Researcher: The target is a bacterial PaaI family thioesterase.

Target sequence: MRLLYLGDGEASFEAFPSRKFYNPQQRTHGGYAAALLDSAMGCAIFSRLGKESNFGTIELKVNFVRGIFAETGRLTCTGKVIHFGRRIQTAEARIIDAAGKLYAHGSGTFMVYNE

Starting binder: QDPIEFVKSPYSPEFLEAANKLFNDVFDELFGDGSGSGSVSLAELISKFSQLYRDIRKLLKELD

Co-folded model of the target and the binder:
């Protein structure tokens, strides 16, 4: 996978699903789609936080729309900040192929941690 | 997509490349061959990504 864009409140990744990411039912792990969405959302939030703040995911909702397979080819996952508070941030993301088909989308809640 | 926006990105190519490697390492750890039981729990995902974001922050402090 590779970062395509990381800017103010937005991030995009490209990814190529692989058989190494398959579950026992010969489908890409549901966790794989969730991890792509979290990556795009987390990077979108990171792009707006200062260097001194740690943050992490506290809630993730995923809607699985289409199955992902090795044969699916190139996917793009784009994340955008919805709410950017001092302590709580929310974002949304979606996974689309080159033809514009939607594979998954979701939202997440993130929280700043001071250590 | 505005090319001027991308040129104005605050992130160096070196930082972006290093961050990209960290993401690929986490994905290989979570979903790669021989690394998982066939499922990844939400708790494990959240824990790994929270650590990943801390590591990316450290990279930014060191490279920018």
């Amino acid at each position: 996978m590779r970062l395509l864009y990381l800017g103010d409140g937005e991030a995009s990744f490209e990814a190529f699903p692989s058989r190494k990411f398959y579950n026992p039912q010969q489908r890409t792990h549901g966790g794989y789609a969730a991890a792509l969405l979290d990556s795009a959302m987390g990077c979108a939030i990171f792009s707006r936080l200062g260097k001194e703040s740690n943050f992490g995911t506290i809630e993730l909702k995923v809607n699985f729309v289409r199955g992902i397979f090795a044969e699916t080819g190139r996917l793009t996952c784009t994340g955008k900040v919805i709410h950017f508070g001092r302590r709580i941030q929310t974002a949304e993301a979606r996974i689309i192929d080159a033809a514009g088909k939607l594979y998954a989308h979701g939202s997440g809640t993130f929280m700043v941690y001071n250590e | 997509q505005d090319p001027i926006e991308f040129v104005k990105s605050p992130y160096s190519p070196e930082f972006l490349e290093a961050a990209n490697k960290l993401f690929n390492d986490v994905f290989d750890e979570l979903f790669g061959d021989g690394s998982g039981s066939g499922s990844v729990s939400l708790a494990e995902l959240i824990s790994k990504f929270s650590q990943l974001y801390r590591d990316i922050r450290k990279l930014l402090k060191e490279l920018d």

Modeller: Every structure and binding outcome here is computed, not measured.

Researcher: Briefly: p.Tyr11Gly + p.Asn20Tyr + p.Phe23Met + p.Arg57Trp and binding?

Modeller: Predicted to impair it severely, so the starting binder remains the parent. No reliable pose emerges. In the parent, loop residue Tyr11 covers target Leu6 and Phe46, Phe23 in helix 2 lies against a largely hydrophobic patch, and Asn20 and Arg57 hydrogen-bond to the target's backbone. Any of these could matter.

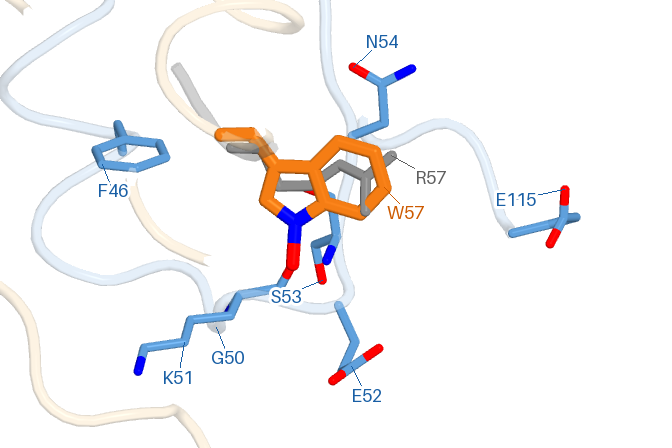
Binder p.Arg57Trp near target Lys51, Ser53 and Asn54, with the old side chain gray, the new one orange and target residues blue. Here and below, any dashes link polar atoms that lie close in one sampled model; only those that persist from model to model count as bonds in the text.

Researcher: What does p.Ile4Gln + p.Leu60Tyr do to affinity?

Modeller: Raises it, by prediction, and this mutant becomes the parent. Position 4 in helix 1 makes no lasting contact either way. Tyr60 in helix 3 meets target Phe46 and Lys51, as leucine did. Its ring may cover them better, though neither mutation is tested alone.

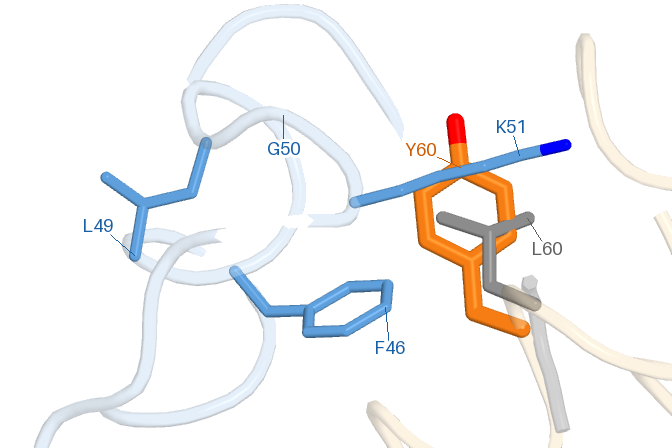
Binder p.Leu60Tyr beside target Phe46 and Lys51.

Researcher: Is p.Ser9Leu + p.Asn24Trp + p.Ile46Ser + p.Tyr53Arg neutral?

Modeller: No, it's predicted to be very detrimental, with no dependable pose. The parent's Ser9, Asn24 and Tyr53 hydrogen-bond to target Leu6, Met1 and Asp38 respectively, and Ile46 rests against target Thr57. Losing several anchors together may be too much.

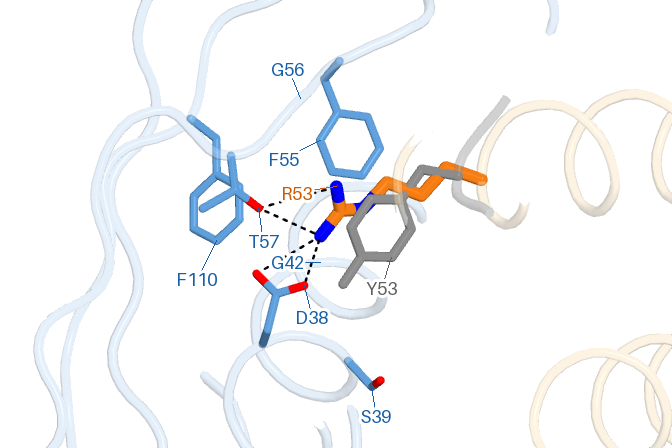
Binder p.Tyr53Arg near target Asp38, Gly42 and Phe55.

Researcher: And binding with p.Phe23Trp + p.Phe31Ile?

Modeller: Much weaker in the prediction. Both sit in helix 2. Trp23 gains a hydrogen bond to target Ser39 but loses target Phe13, and binder Asn20 shifts its backbone bond from target Leu3 to Met1. Ile31 keeps phenylalanine's neighbours. The bulkier tryptophan may displace the helix.

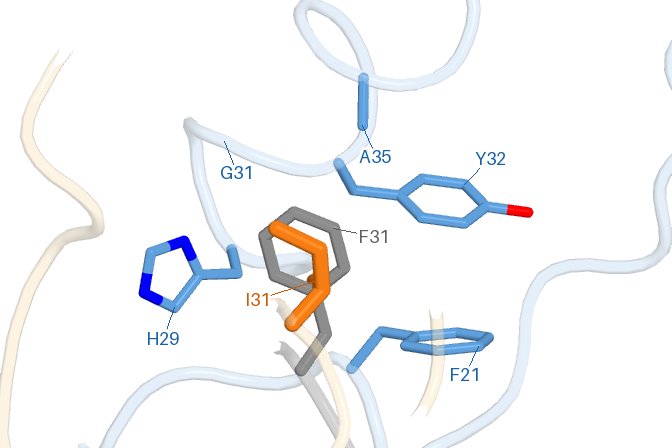
Binder p.Phe31Ile among target Phe21, His29, Tyr32 and Ala35.

Researcher: How does affinity respond to p.Asp33Asn + p.Gly38Ala?

Modeller: Predicted affinity holds steady, and the parent stays. In the loop between helices 2 and 3, Asn33 adds a backbone hydrogen bond with target Lys20, while Ala38 reaches target Pro24 and keeps its backbone bond to target His29. These additions apparently count for little.

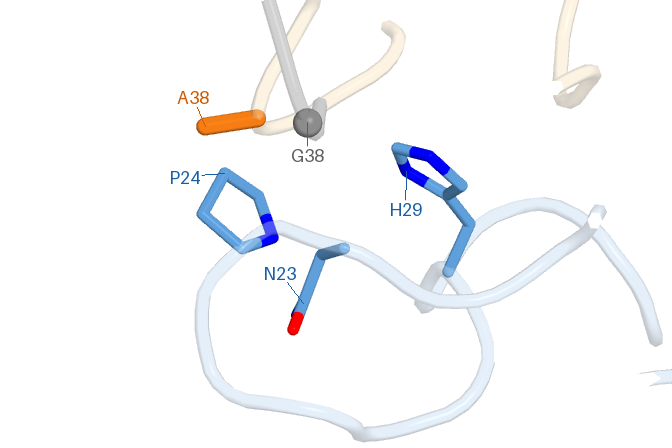
Binder p.Gly38Ala beside target Pro24 and His29.

Researcher: Is p.Val7Gly + p.Leu16Arg + p.Phe23Arg + p.Arg57Lys a neutral change?

Modeller: No, the model finds it detrimental. Arg23 keeps target Met1 and Phe13 but loses Ser39 and Cys43, and a charge plausibly suits that patch poorly. Gly7 gives up a faint contact, Arg16 leans on target Leu3, and Lys57 bonds to the backbone of target Gly50 and Ser53.

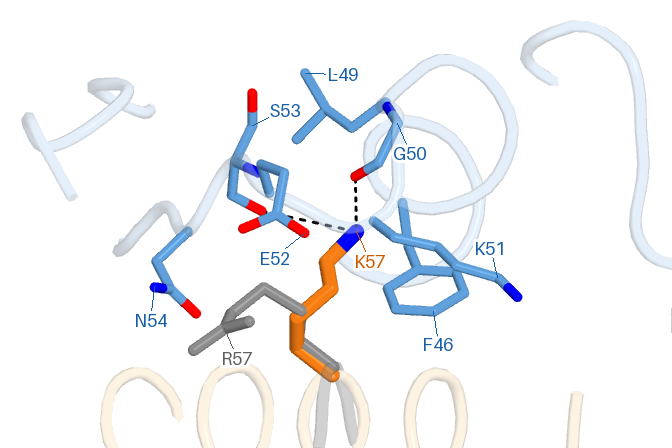
Binder p.Arg57Lys near target Phe46, Gly50, Lys51 and Ser53.

Researcher: Briefly: p.Gly32Ala + p.Leu45Ser + p.Phe49Tyr + p.Lys61His?

Modeller: Predicted to impair binding greatly. In helix 3, Ser45 abandons leucine's contacts with target Ala34, Ala35 and Asp38, probably leaving a gap. Tyr49 adds hydrogen bonds to target Ala35 and Ser39, but His61 loses the salt bridge to target Glu52. Ala32 drops only glancing contacts.

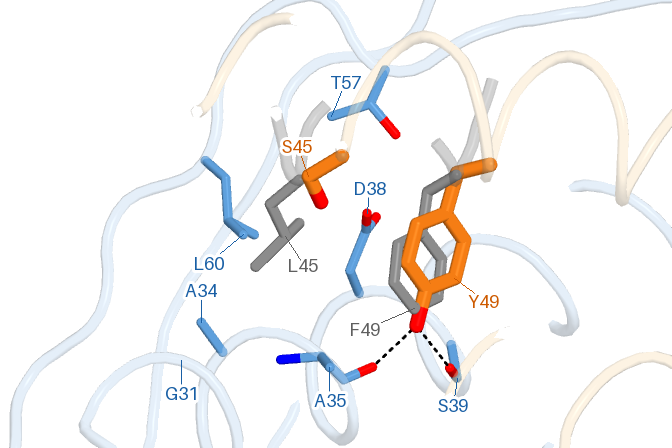
Binder p.Phe49Tyr + p.Leu45Ser near target Ala34, Ala35, Asp38 and Ser39.

Researcher: What does p.Asn20Gln + p.Gly38Ser + p.Ser50Asn + p.Arg57Lys do to affinity?

Modeller: Nothing meaningful in the prediction, so none is kept. Gln20 and Asn50 preserve hydrogen bonds to the backbone of target Leu3 and Thr57 respectively, while Ser38 only grazes target His29. Lys57 bonds as it did earlier, which suggests that mutant suffered from its other mutations.

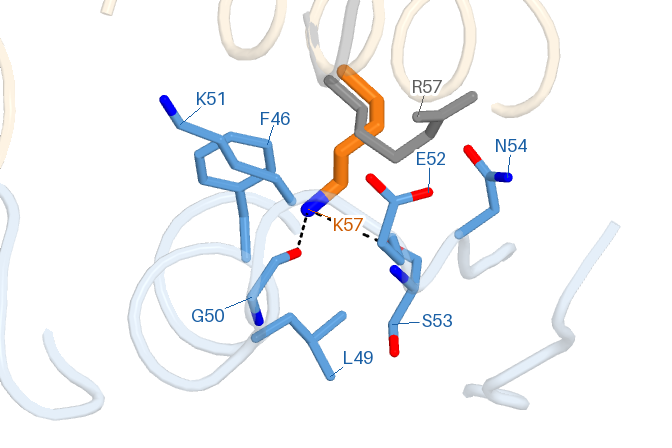
Binder p.Arg57Lys beside target Gly50, Lys51 and Ser53.

Researcher: Is p.Phe23Tyr + p.Phe49Arg neutral for binding?

Modeller: No, a large loss is predicted. Tyr23 keeps the same neighbours. Arg49 forms a salt bridge with target Asp38 but leaves Ala35 and Ser39, and binder Leu42, Ile46 and Ser50 lose their contacts. Burying a charge or a hydroxyl may cost more than the bridge repays.

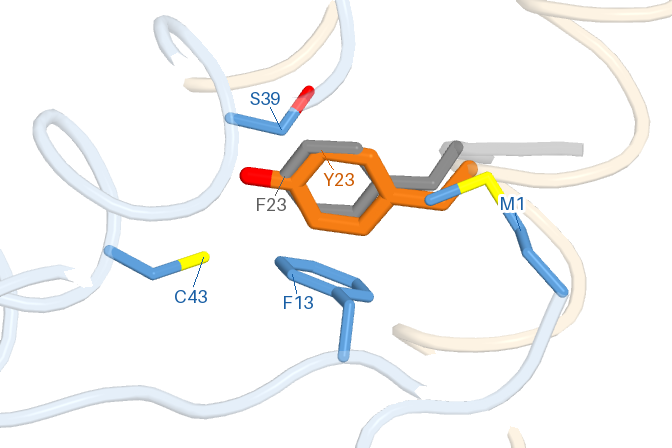
Binder p.Phe23Tyr among target Met1, Phe13, Ser39 and Cys43.

Researcher: What about binding with p.Phe6Leu + p.Phe23Trp + p.Leu42Ile + p.Asp64Glu?

Modeller: The prediction has it impaired. Trp23 again loses target Phe13 and binder Asn20 shifts, strengthening the suspicion that tryptophan fits badly. However, Leu6 also loosens from target Leu4, and Ile42 lets go of target Leu60. Terminal Glu64 retains its backbone bond to target Lys51.

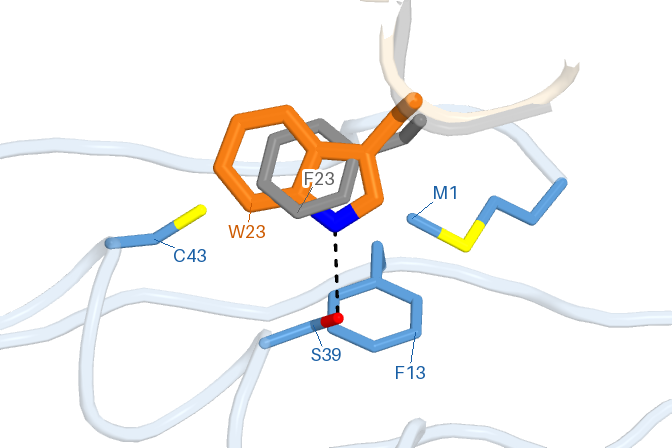
Binder p.Phe23Trp near target Met1, Phe13, Ser39 and Cys43.

Researcher: What happens to affinity with p.Gly38Lys + p.Arg57Met?

Modeller: Computed affinity hardly moves, and the parent stands. Lys38 keeps the bond to target His29, which needs only backbone. Met57 in helix 3 trades target Asn54 for Phe46 and Phe55 while staying against Lys51 and Ser53, so a long chain may suffice without a charge.

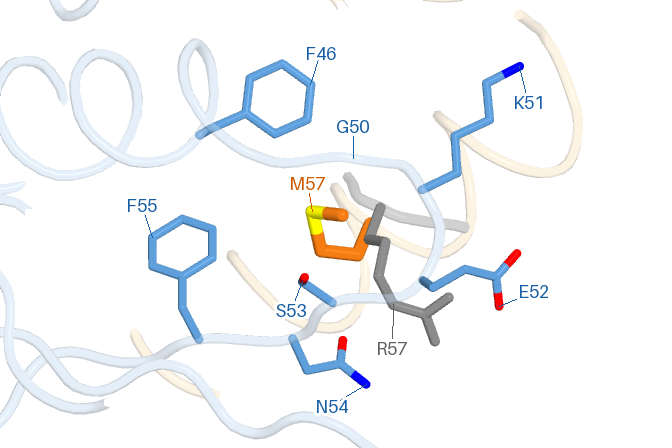
Binder p.Arg57Met near target Phe46, Lys51, Ser53 and Phe55.

Researcher: Is p.Tyr60Trp + p.Lys61Arg neutral?

Modeller: Yes, neutral as modelled, and it isn't adopted. Near the end of helix 3, Trp60 adds target Gly50 to Phe46 and Lys51, while Arg61 loses the salt bridge to target Glu52. The effects may be small or may cancel.

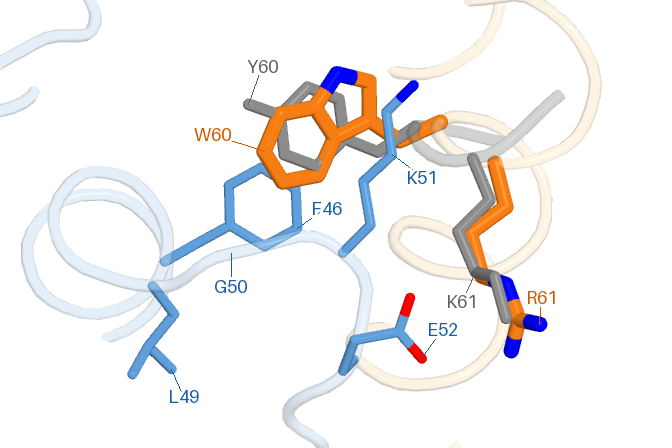
Binder p.Tyr60Trp + p.Lys61Arg beside target Phe46, Gly50, Lys51 and Glu52.

Researcher: Briefly: p.Leu42Tyr + p.Leu45Phe and binding?

Modeller: No predicted effect, so the parent is unchanged. Early in helix 3, Tyr42 exchanges contact with target Leu60 for a hydrogen bond to the backbone of target Ile58. Phe45 keeps leucine's partners and reaches target Leu60 itself. There seems to be room for rings here.

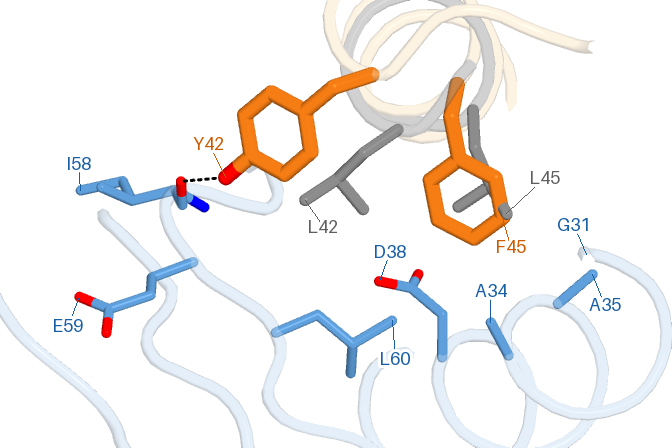
Binder p.Leu45Phe + p.Leu42Tyr near target Ala34, Ala35, Ile58 and Leu60.

Researcher: What does p.Pro3Gly + p.Asp28Pro + p.Ser39Asn + p.Phe49Ile do to affinity?

Modeller: Lowers it, in the model. Pro28 removes the salt bridge to target Lys20 and may distort helix 2. Ile49 keeps target Ala35 and Asp38 but falls short of Ser39. Binder positions 3 and 39 only brush the target to begin with.

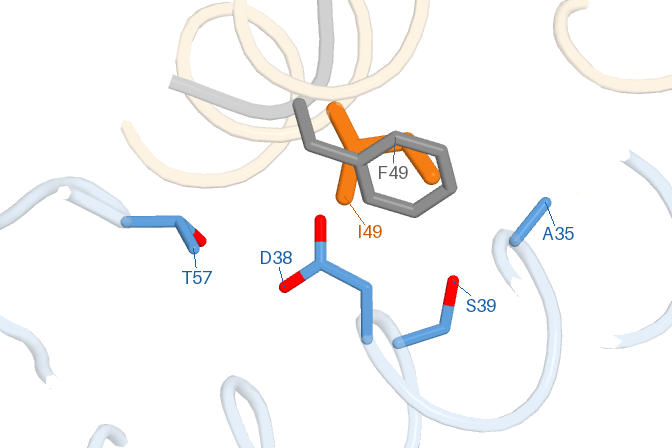
Binder p.Phe49Ile near target Ala35, Asp38 and Ser39.

Researcher: Is p.Phe27Ala + p.Phe31Val + p.Gly32Met + p.Leu45Phe neutral?

Modeller: No, it's expected to weaken binding greatly. Ala27 loses target Met1, Ala35 and Leu36, Val31 loses target Gly31 and Ala35, and binder Asp28's salt bridge goes. Met32 finds no stable partner. Since Phe45 was tolerated earlier, shrinking the helix 2 rings is the likelier cause.

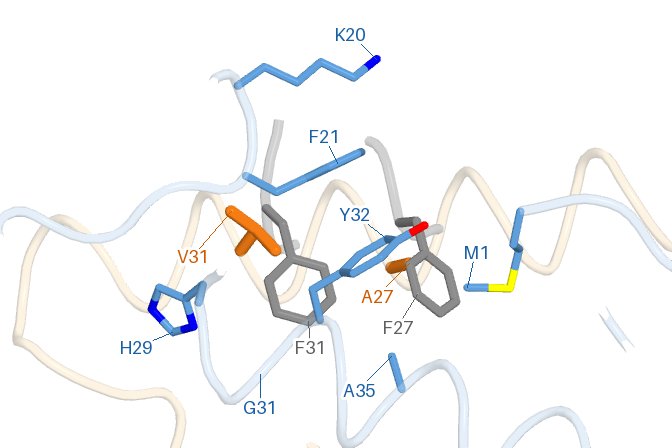
Binder p.Phe31Val + p.Phe27Ala near target Met1, Phe21, Tyr32 and Ala35.

Researcher: And binding with p.Pro3Ser + p.Phe27Met?

Modeller: Predicted to be impaired. Met27 still touches target Met1, Tyr32 and Ala35 but misses Leu36, so a flexible chain probably fills this hydrophobic site less well than a ring. Ser3 loses only a marginal contact with target Leu4, though it could contribute.

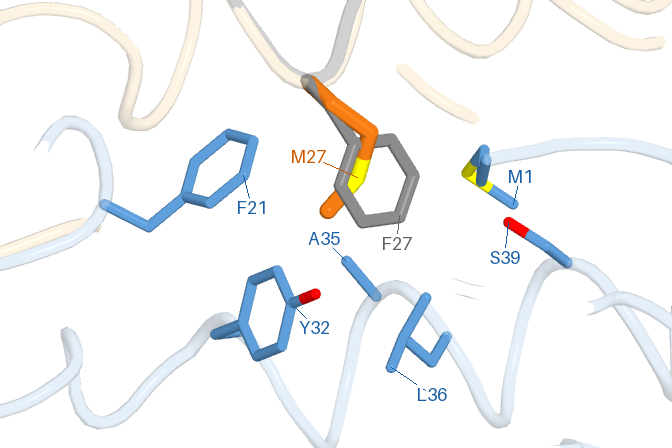
Binder p.Phe27Met among target Met1, Tyr32, Ala35 and Leu36.

Researcher: What does p.Phe6Tyr + p.Phe49Leu + p.Ser50Asn + p.Ile56Met do to affinity?

Modeller: Raises predicted affinity, making this the new parent. In helix 3, Met56 adds target Cys43 to Phe46, and Asn50 adds target Gly56 while keeping its backbone bond to target Thr57. Leu49 loses target Ser39, and Tyr6 leaves target Leu4. Methionine's longer reach may help, but no mutation can be credited alone.

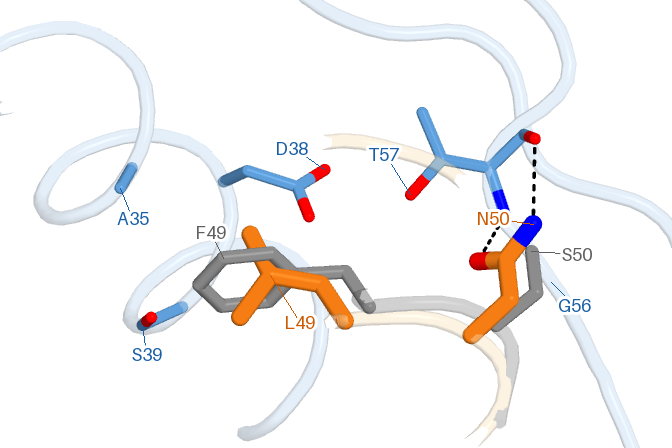
Binder p.Phe49Leu + p.Ser50Asn near target Ala35, Asp38, Gly56 and Thr57.

Researcher: Which design is best overall?

Modeller: That one, predicted to bind better than the start. It carries p.Ile4Gln + p.Phe6Tyr + p.Phe49Leu + p.Ser50Asn + p.Ile56Met + p.Leu60Tyr.

Final binder: QDPQEYVKSPYSPEFLEAANKLFNDVFDELFGDGSGSGSVSLAELISKLNQLYRDMRKLYKELD

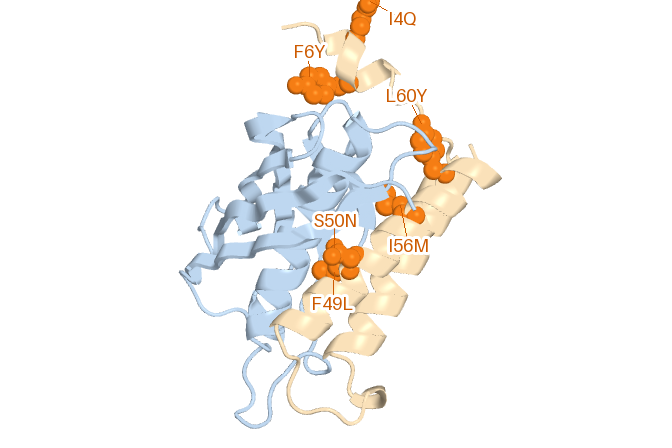
The final complex, with the target pale blue, the binder pale orange and side chains that differ from the start as orange spheres.

Researcher: What does this target want from a binder?

Modeller: The predictions favor phenylalanines at binder positions 23, 27 and 31, covering the surface around target Met1, Phe13, Phe21 and Tyr32. Helix 3 does well with leucine or phenylalanine at 45 and leucine at 49 over target Ala35, methionine at 56, and an aromatic at 60 against target Phe46. Binder Tyr11 and Phe15 also cover that residue.

The favored polar contacts are hydrogen bonds from binder Asn20, Asn24 and Asn50 to the target's backbone, binder Tyr53 to target Asp38, and binder Asp28's salt bridge to target Lys20. Binder position 38 tolerates variety, and 57 accepts arginine, lysine or methionine.

The predictions argue against replacing the helix 2 rings, putting serine at 45 or arginine at 49, or introducing proline into helix 2, although each came with other mutations. An extra hydrogen bond or salt bridge doesn't appear to make up for lost hydrophobic fit.